# Reading a minibinder interface, edit by edit

The target is a response receiver from Geobacter, possibly a single domain of the protein.

Target sequence: MNGFRDDVILLVDDDRGHARLIEKHLARMGGMQHVIWLDNGRRALDFIFEEGEFEGVKTLRPCLVIADLNMPELGGVHVLSRLKGDERTSSIAVVILTTSDNPAEIEACHELGCDAFLRKPMDSDGFVLVAERIVSLIGDGTISAGE

Starting binder: NSGLSISAVLYLLQQKYRPVFEEFPEIEKTIEKVSKFLEKNGVSPEDAAAVLEKVIKNKLKIAKKRKEEENQ

Predicted structure:
Amino acid sequence: MNGFRDDVILLVDDDRGHARLIEKHLARMGGMQHVIWLDNGRRALDFIFEEGEFEGVKTLRPCLVIADLNMPELGGVHVLSRLKGDERTSSIAVVILTTSDNPAEIEACHELGCDAFLRKPMDSDGFVLVAERIVSLIGDGTISAGE
Amino acid sequence: NSGLSISAVLYLLQQKYRPVFEEFPEIEKTIEKVSKFLEKNGVSPEDAAAVLEKVIKNKLKIAKKRKEEENQ
């Protein structure tokens, strides 16, 4: 029971420009004011499991992880697999947001349990549509609000 | 652990879940494809074992539910 903490969105992407656009649009459209940006998969997992640089810190449990597939350190597939393979974290919604449009990769991510797979747009104007899609998925119950 | 490959993980899961894969061969095909994807992406064998087993259990749950609904 912790409605404040259930509103946290973890955004995992090594591209700060993309991260800023996503944060901006999520805040405007969905009122999602608690977006935490991390620039690689290891930091994301350490945040969630309270390890590494977050050891001894009570981190907020995210209701949603938005992860790029291609990142230094640990990629998004590693993040997805670790979260969905552990019963403590498997209920955390994971959205993959990446430049890949390979159908085999999309299918595999869905089989691994990602809650949505979204393609990064070619230009910055398209990130409003990405944010709209994420907000819609939360609103229709496809992505649980982390309750 | 470090000596275990994802191919070895897949083999062990195929032995453990042989009756499931005989009854629902589409689940085994899915696991084979997903295991190759995990390997391509450098997922550790330990993480792969955990998530692949979860995929098997979820797919089996869905397949059993569909079979029950068809028999009603």

Every structure and outcome here is a computed prediction, and none has been checked by experiment.

## 1. V55Q

The starting binder is our template, the best design so far, on which edits are made. Its V55, in helix 3, only grazes target E111 and L112. What happens if it becomes glutamine?

Result: The edit is predicted to destabilize the complex greatly. The binder can no longer be placed reliably, and valine's slight contacts do not explain why.

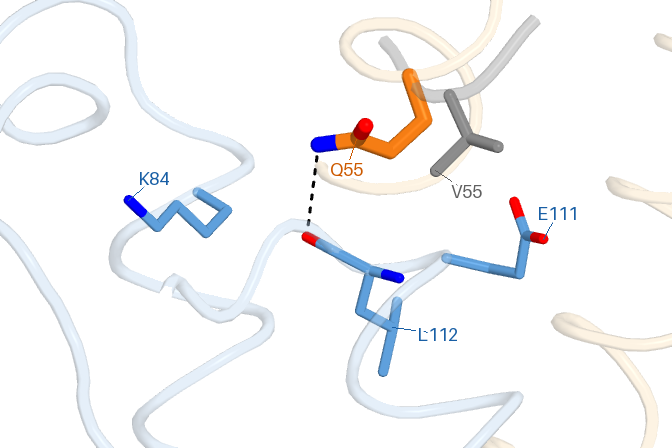
V55Q beside target K84, E111 and L112, with the old side chain gray, the new one orange and target residues blue. In every panel, a dashed line is a polar contact in that particular model; some don't hold up in repeat predictions, and the text doesn't count them.

## 2. K40R and V55P

Binder K40, in helix 2, forms a salt bridge with target E105, while V55 brushes target E111 and L112. How do arginine at 40 and proline at 55 fare together?

Result: Strong destabilization is predicted, with no dependable binding position. Proline lacks the backbone NH used in helical hydrogen bonds and may distort helix 3, although neither edit is tested alone.

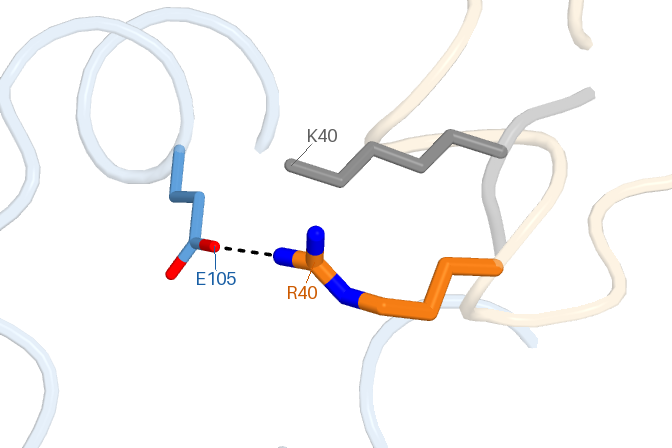
K40R near target E105.

## 3. E53D

Binder E53, in helix 3, has no lasting contact with the target. Does it matter if this acid is shortened by a carbon?

Result: The edit is predicted to stabilize the complex, and this candidate becomes the template. D53 makes no lasting contact either, so the interface contacts leave the gain unexplained.

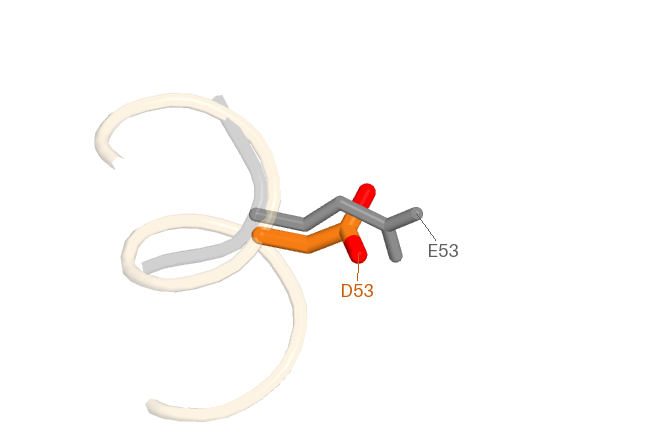
E53D, with no target residue near enough to draw.

## 4. Y11K, K33R and K54R

In this template, neither Y11 in helix 1 nor K33 in helix 2 touches the target steadily. K54, in helix 3, hydrogen-bonds to target S90 and the K84 backbone. What do lysine at 11 and arginines at 33 and 54 bring?

Result: Together they are predicted to stabilize the complex, and all three are carried forward. R33 forms a salt bridge with target E107. R54 keeps lysine's hydrogen bonds and also rests against target G85, while K11 finds no steady partner. Arginine's longer reach and broad charged tip may help, but the credit belongs to the set.

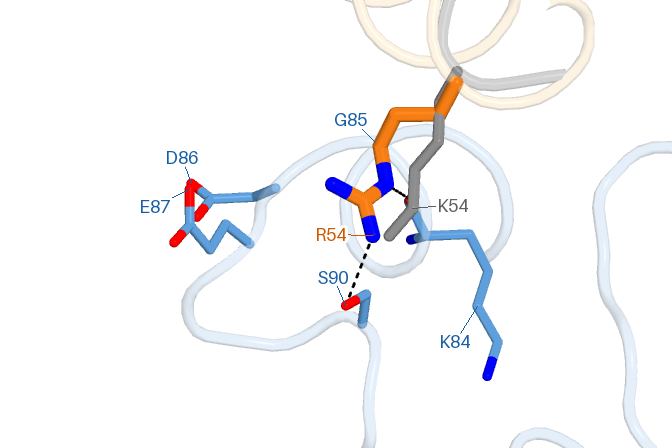
K54R with target K84, G85, E87 and S90.

## 5. R33K

Binder R33 now pairs with target E107. What follows if it alone returns to lysine?

Result: Predicted stability is essentially unchanged, and the template keeps R33. The salt bridge disappears, and target H78 trades a hydrogen bond with binder D47 for one with the binder's G42 backbone. The bridge to target E107 therefore seems dispensable.

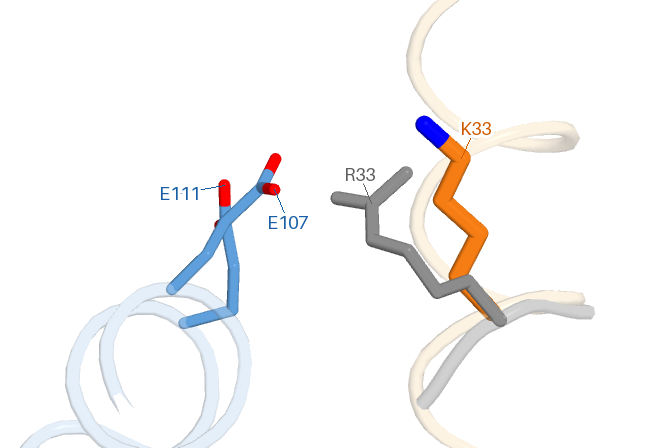
R33K near target E107 and E111.

## 6. R33Y

What if the same arginine, with its salt bridge to target E107, gives way to an uncharged aromatic side chain?

Result: The complex is predicted to be about as stable as before, so the template stands. Y33 lies against target A104, E107 and A108 and hydrogen-bonds to the A104 backbone. Position 33 appears tolerant, and added contacts need not mean a better design.

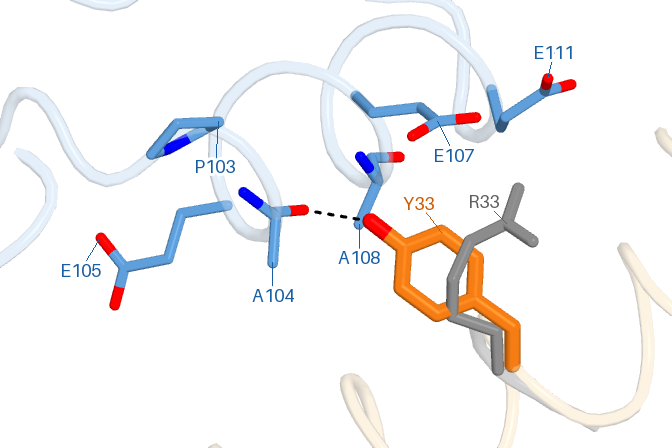
R33Y beside target A104, E107 and A108.

## 7. V51I

Binder V51, in helix 3, nestles among target S81, K84, G85 and L112. What does the extra carbon of isoleucine do here?

Result: It is predicted to destabilize the complex severely, leaving no trustworthy placement. Target G85 has no side chain, which lets a helix approach closely, and valine probably fills the available space already.

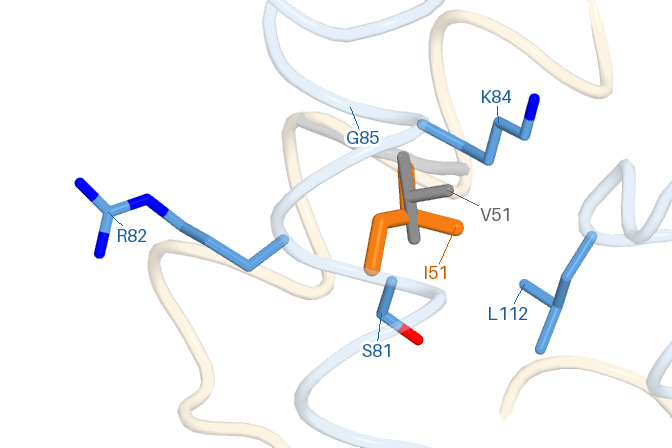
V51I laid onto the earlier design's pose, among target S81, K84, G85 and L112.

## 8. V34K

From helix 2, binder V34 presses against target E111 and L112. With both an acid and a leucine nearby, how does lysine fare?

Result: A large loss of stability is predicted, and the binding position becomes uncertain. Burying a long, charged side chain against target L112 likely costs more than pairing with E111 could repay.

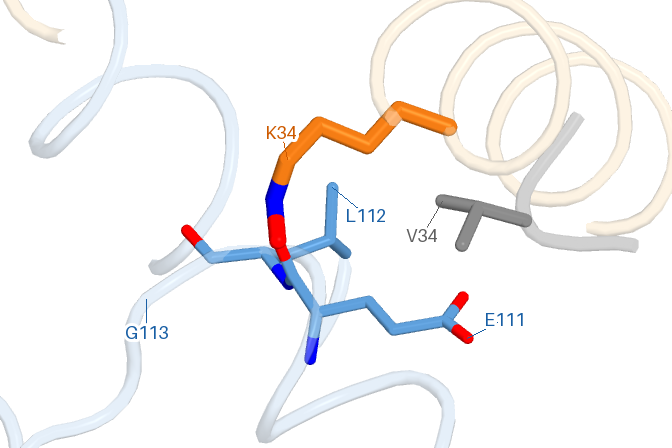
V34K near target E111, L112 and G113.

## 9. V55Q and N58R

Binder V55 still just skims target E111 and L112, and N58, a turn along helix 3, has no steady partner. How does the current template respond to glutamine at 55 with arginine at 58?

Result: The pair is predicted to stabilize the complex and joins the template. Q55 lies against target L112 and hydrogen-bonds to its backbone. Binder K59 gains packing and a backbone hydrogen bond with target E111, while R58 makes no lasting contact.

Glutamine's amide suits the exposed backbone at the end of a target helix, yet the same edit fares badly in candidate 1. The difference may come from R58 or from the edits adopted in between.

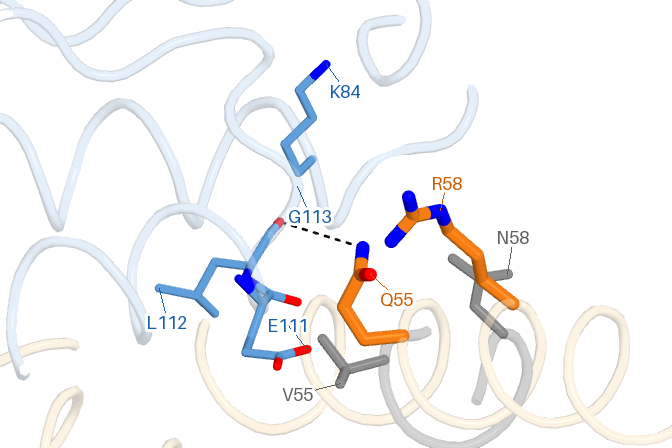
V55Q and N58R with target K84, E111, L112 and G113.

## 10. E26D, R33K and K59Y

Binder E26, in helix 2, has no steady contact, and R33 pairs with target E107. K59, in helix 3, holds target E111 by a salt bridge, packing and a backbone hydrogen bond. What comes of editing all three?

Result: This candidate is predicted to destabilize the complex sharply and cannot be docked with confidence. Since R33K alone is neutral, losing the hold on target E111 is the likeliest cause, though E26D may contribute.

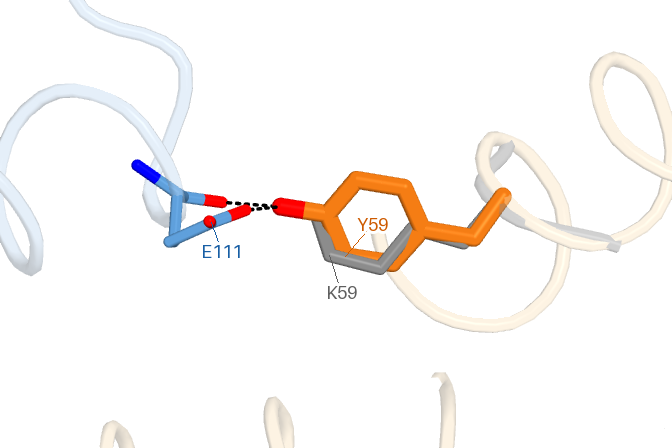
K59Y beside target E111.

## 11. V43Y

Binder V43, in the loop between helices 2 and 3, leans on target V77 and H78. What happens with a tyrosine ring there?

Result: The prediction is a much less stable complex with no well-defined arrangement. The loop probably sits too close to the target helix to accommodate the ring.

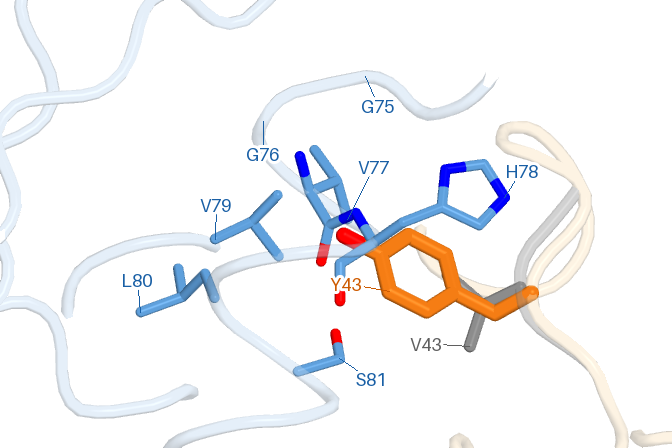
V43Y overlaid on the earlier design's pose, near target V77, H78 and S81.

## 12. R33K and D47P

Binder R33 bridges to target E107, and D47, early in helix 3, lightly touches target R82. How do lysine at 33 and proline at 47 compare?

Result: They are predicted to destabilize the complex. P47 packs against target R82, while K33 loses the bridge. Candidate 5 points suspicion at position 47, where proline may strain the helix or remove a useful negative charge.

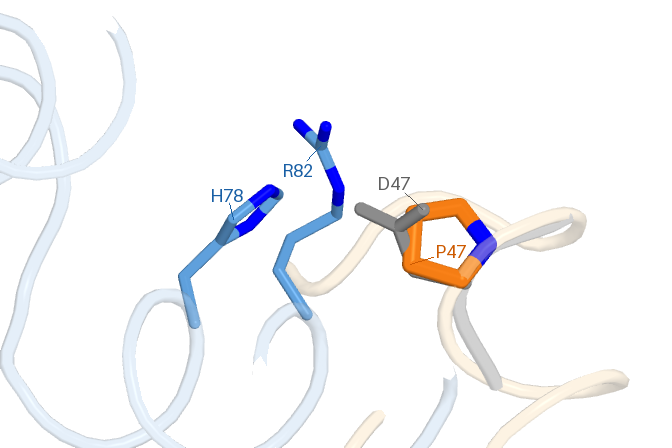
D47P near target H78 and R82.

## 13. K11Y, R54K and Q55V

Binder K11 has no steady partner, R54 engages target K84, G85 and S90, and Q55 bonds to the target's L112 backbone. What if all three revert to their starting residues?

Result: Reverting is predicted to destabilize the complex. K54 touches target K84, G85 and E87 without arginine's hydrogen bonds, and V55 hardly reaches the target. Binder K59 also loses its packing and backbone bond with target E111. These helix 3 contacts plausibly work as a group.

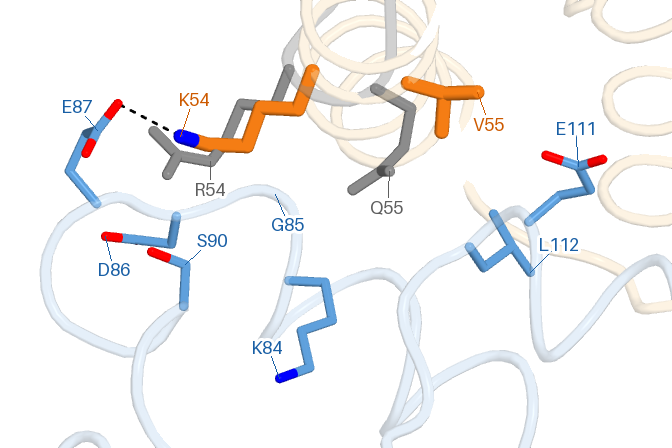
R54K and Q55V with target K84, G85, E87, S90, E111 and L112.

## 14. L38V, A50K and V51T

Binder L38, in helix 2, meets target L112, and A50, in helix 3, rests on target G85. Its neighbor V51 contacts target S81, K84, G85 and L112. What do a smaller residue at 38, a charge at 50 and a hydroxyl at 51 produce?

Result: Heavy destabilization is predicted. T51 hydrogen-bonds to the backbone of target S81 but gives up packing on K84, G85 and L112. V38 still reaches target L112, K50 only brushes target G85, and binder V43 shifts from target V77 to S81. The new hydrogen bond seems a poor trade for close packing, though no edit is isolated.

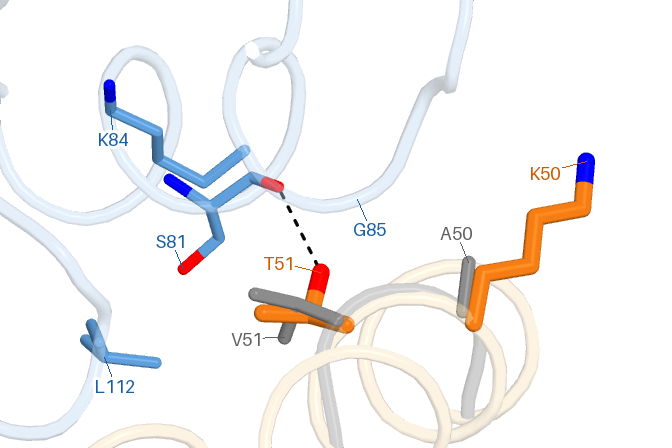
V51T and A50K among target S81, K84, G85 and L112.

## 15. R33K, V51T and R54K

Binder R33 pairs with target E107, V51 sits between target G85 and L112, and R54 bonds to target K84 and S90. How does threonine at 51 fare when both arginines become lysines?

Result: The set is predicted to destabilize the complex greatly, and no reliable placement emerges. V51T is shared with candidate 14, suggesting that this spot disfavors a polar group, although R54K may add to the loss.

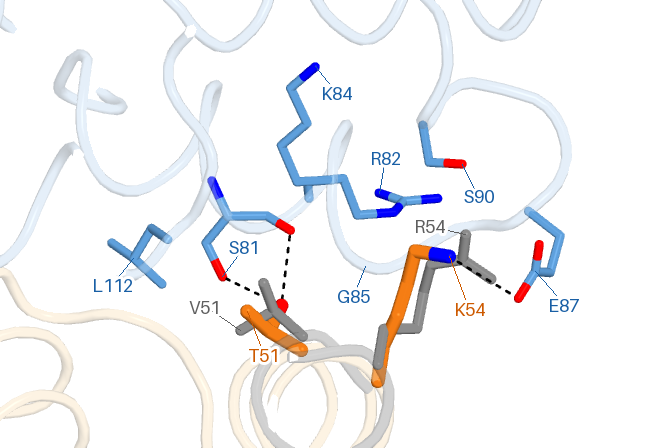
R54K and V51T near target S81, K84, G85, S90 and L112.

## 16. R33K and D47S

Binder R33 has its salt bridge to target E107, and D47 grazes target R82. What happens when serine at 47 accompanies lysine at 33?

Result: A less stable complex is predicted. K33 makes only glancing contact with target E107, as does S47 with target R82. Both replacements tried for binder D47 remove an acid near that arginine, so a loose electrostatic attraction may matter.

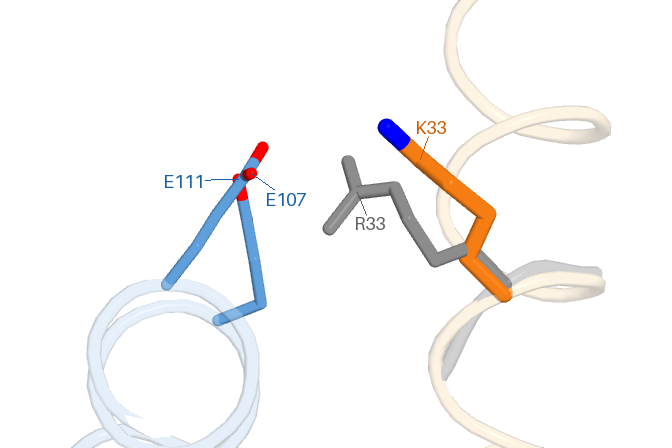
R33K with target E107 and E111.

## 17. V34Y, G42S and V51T

Binder V34 and V51 both pack against target L112, while the backbone of binder G42, in the loop, hydrogen-bonds to target H78. What follows from a ring at 34 and hydroxyls at 42 and 51?

Result: These edits are predicted to destabilize the complex severely, leaving its geometry unresolved. Tyrosine may crowd the interface, serine may restrict the loop, and threonine again brings polarity to 51. Their effects cannot be separated.

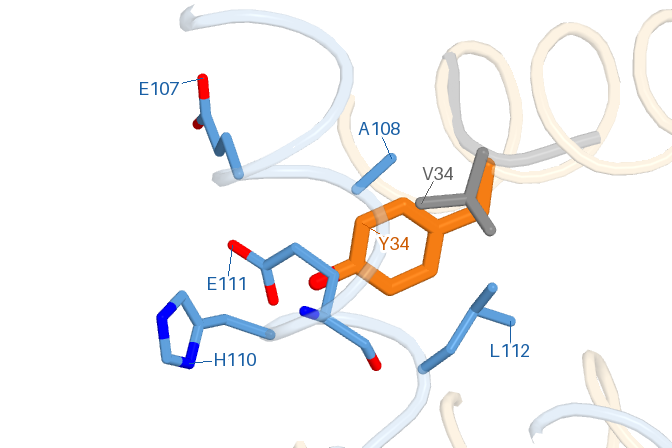
V34Y laid onto the earlier design's pose, beside target A108, E111 and L112.

## 18. V43T, A50Q and V51H

Binder V43 touches target V77 and H78, while A50 and V51 both lie against target G85. How does the interface respond to polar side chains at all three?

Result: Predicted stability falls steeply, and the binder has no convincing position. Glutamine and histidine are probably too bulky for the close approach to target G85, and threonine may weaken the loop's nonpolar packing.

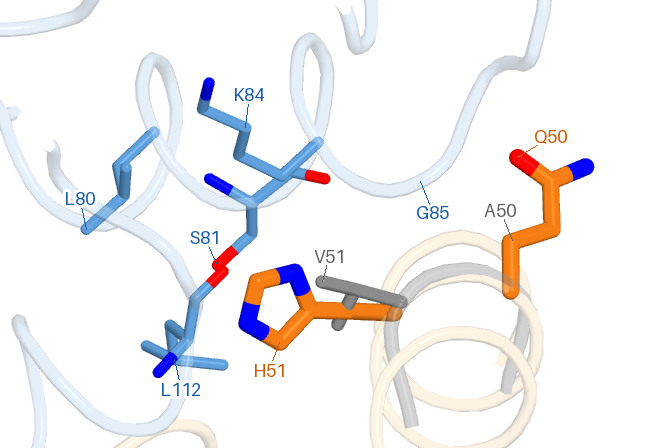
V51H and A50Q overlaid on the earlier design's pose, with target S81, K84, G85 and L112.

## 19. L38M, N41Y and A50D

Binder L38 contacts target L112, and A50 contacts target G85. N41, ending helix 2, packs against target V77 and uses its backbone to hydrogen-bond to target H78. What do methionine at 38, tyrosine at 41 and aspartate at 50 do?

Result: They are predicted to destabilize the complex strongly. With no dependable structure, the cause is uncertain, but a ring crowding target V77 and a charge pressed against target G85 are both plausible.

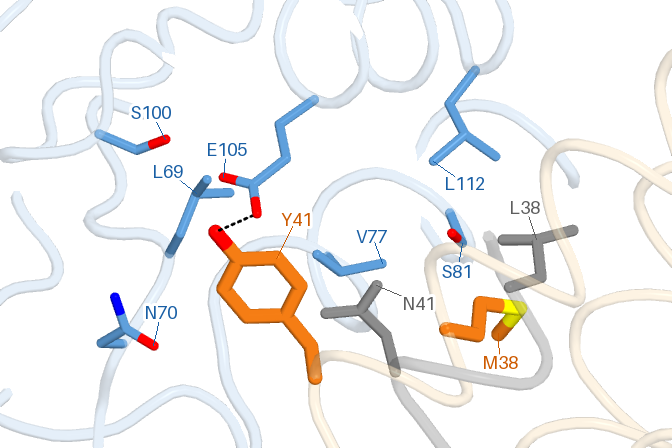
N41Y and L38M near target V77, S81, E105 and L112.

## The final design and its lessons

The best design is candidate 9, which carries Y11K, K33R, E53D, K54R, V55Q and N58R. Its interface is modelled with confidence, and its complex is predicted to be far more stable than the starting one.

Final binder: NSGLSISAVLKLLQQKYRPVFEEFPEIEKTIERVSKFLEKNGVSPEDAAAVLDRQIKRKLKIAKKRKEEENQ

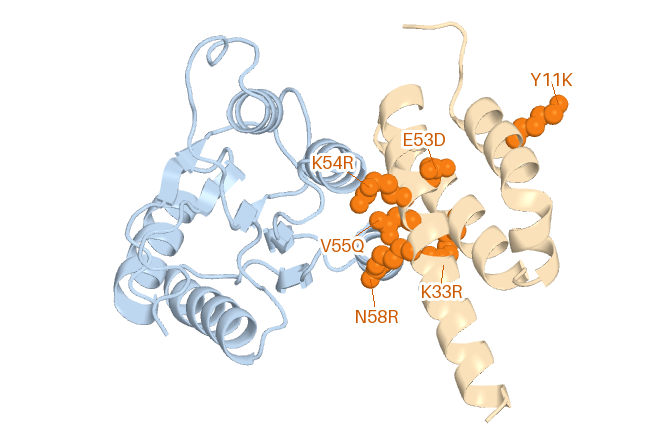
The whole final complex, with the target pale blue, the binder pale orange and side chains that differ from the start as orange spheres.

The predictions favor a closely fitted nonpolar core. Binder V34, F37, L38 and V51 surround target L112, and F37, which is never edited, also reaches target V77, E105, A108 and C109. Binder A50 lies against target G85. Binder N41 and V43 cover target V77, and the backbones of N41 and G42 bond to target H78.

Around that core, the favored designs use long polar side chains that reach the target's backbone: R54 to target K84 (with a further bond to S90), Q55 to target L112, and K59 to target E111, with which it also forms a salt bridge. The evidence for these comes from combined edits, and the outcome with Q55 depends on its context. Aspartate appears preferable at binder positions 47 and 53 despite little direct contact, while position 33 accepts arginine, lysine or tyrosine.

The predictions argue against extra bulk at binder positions 43 and 51 and against lysine at 34. Less directly, they disfavor polar residues at 50 and 51, proline in helix 3 and the loss of K59. Above all, they favor keeping compact valines at 34, 43 and 51.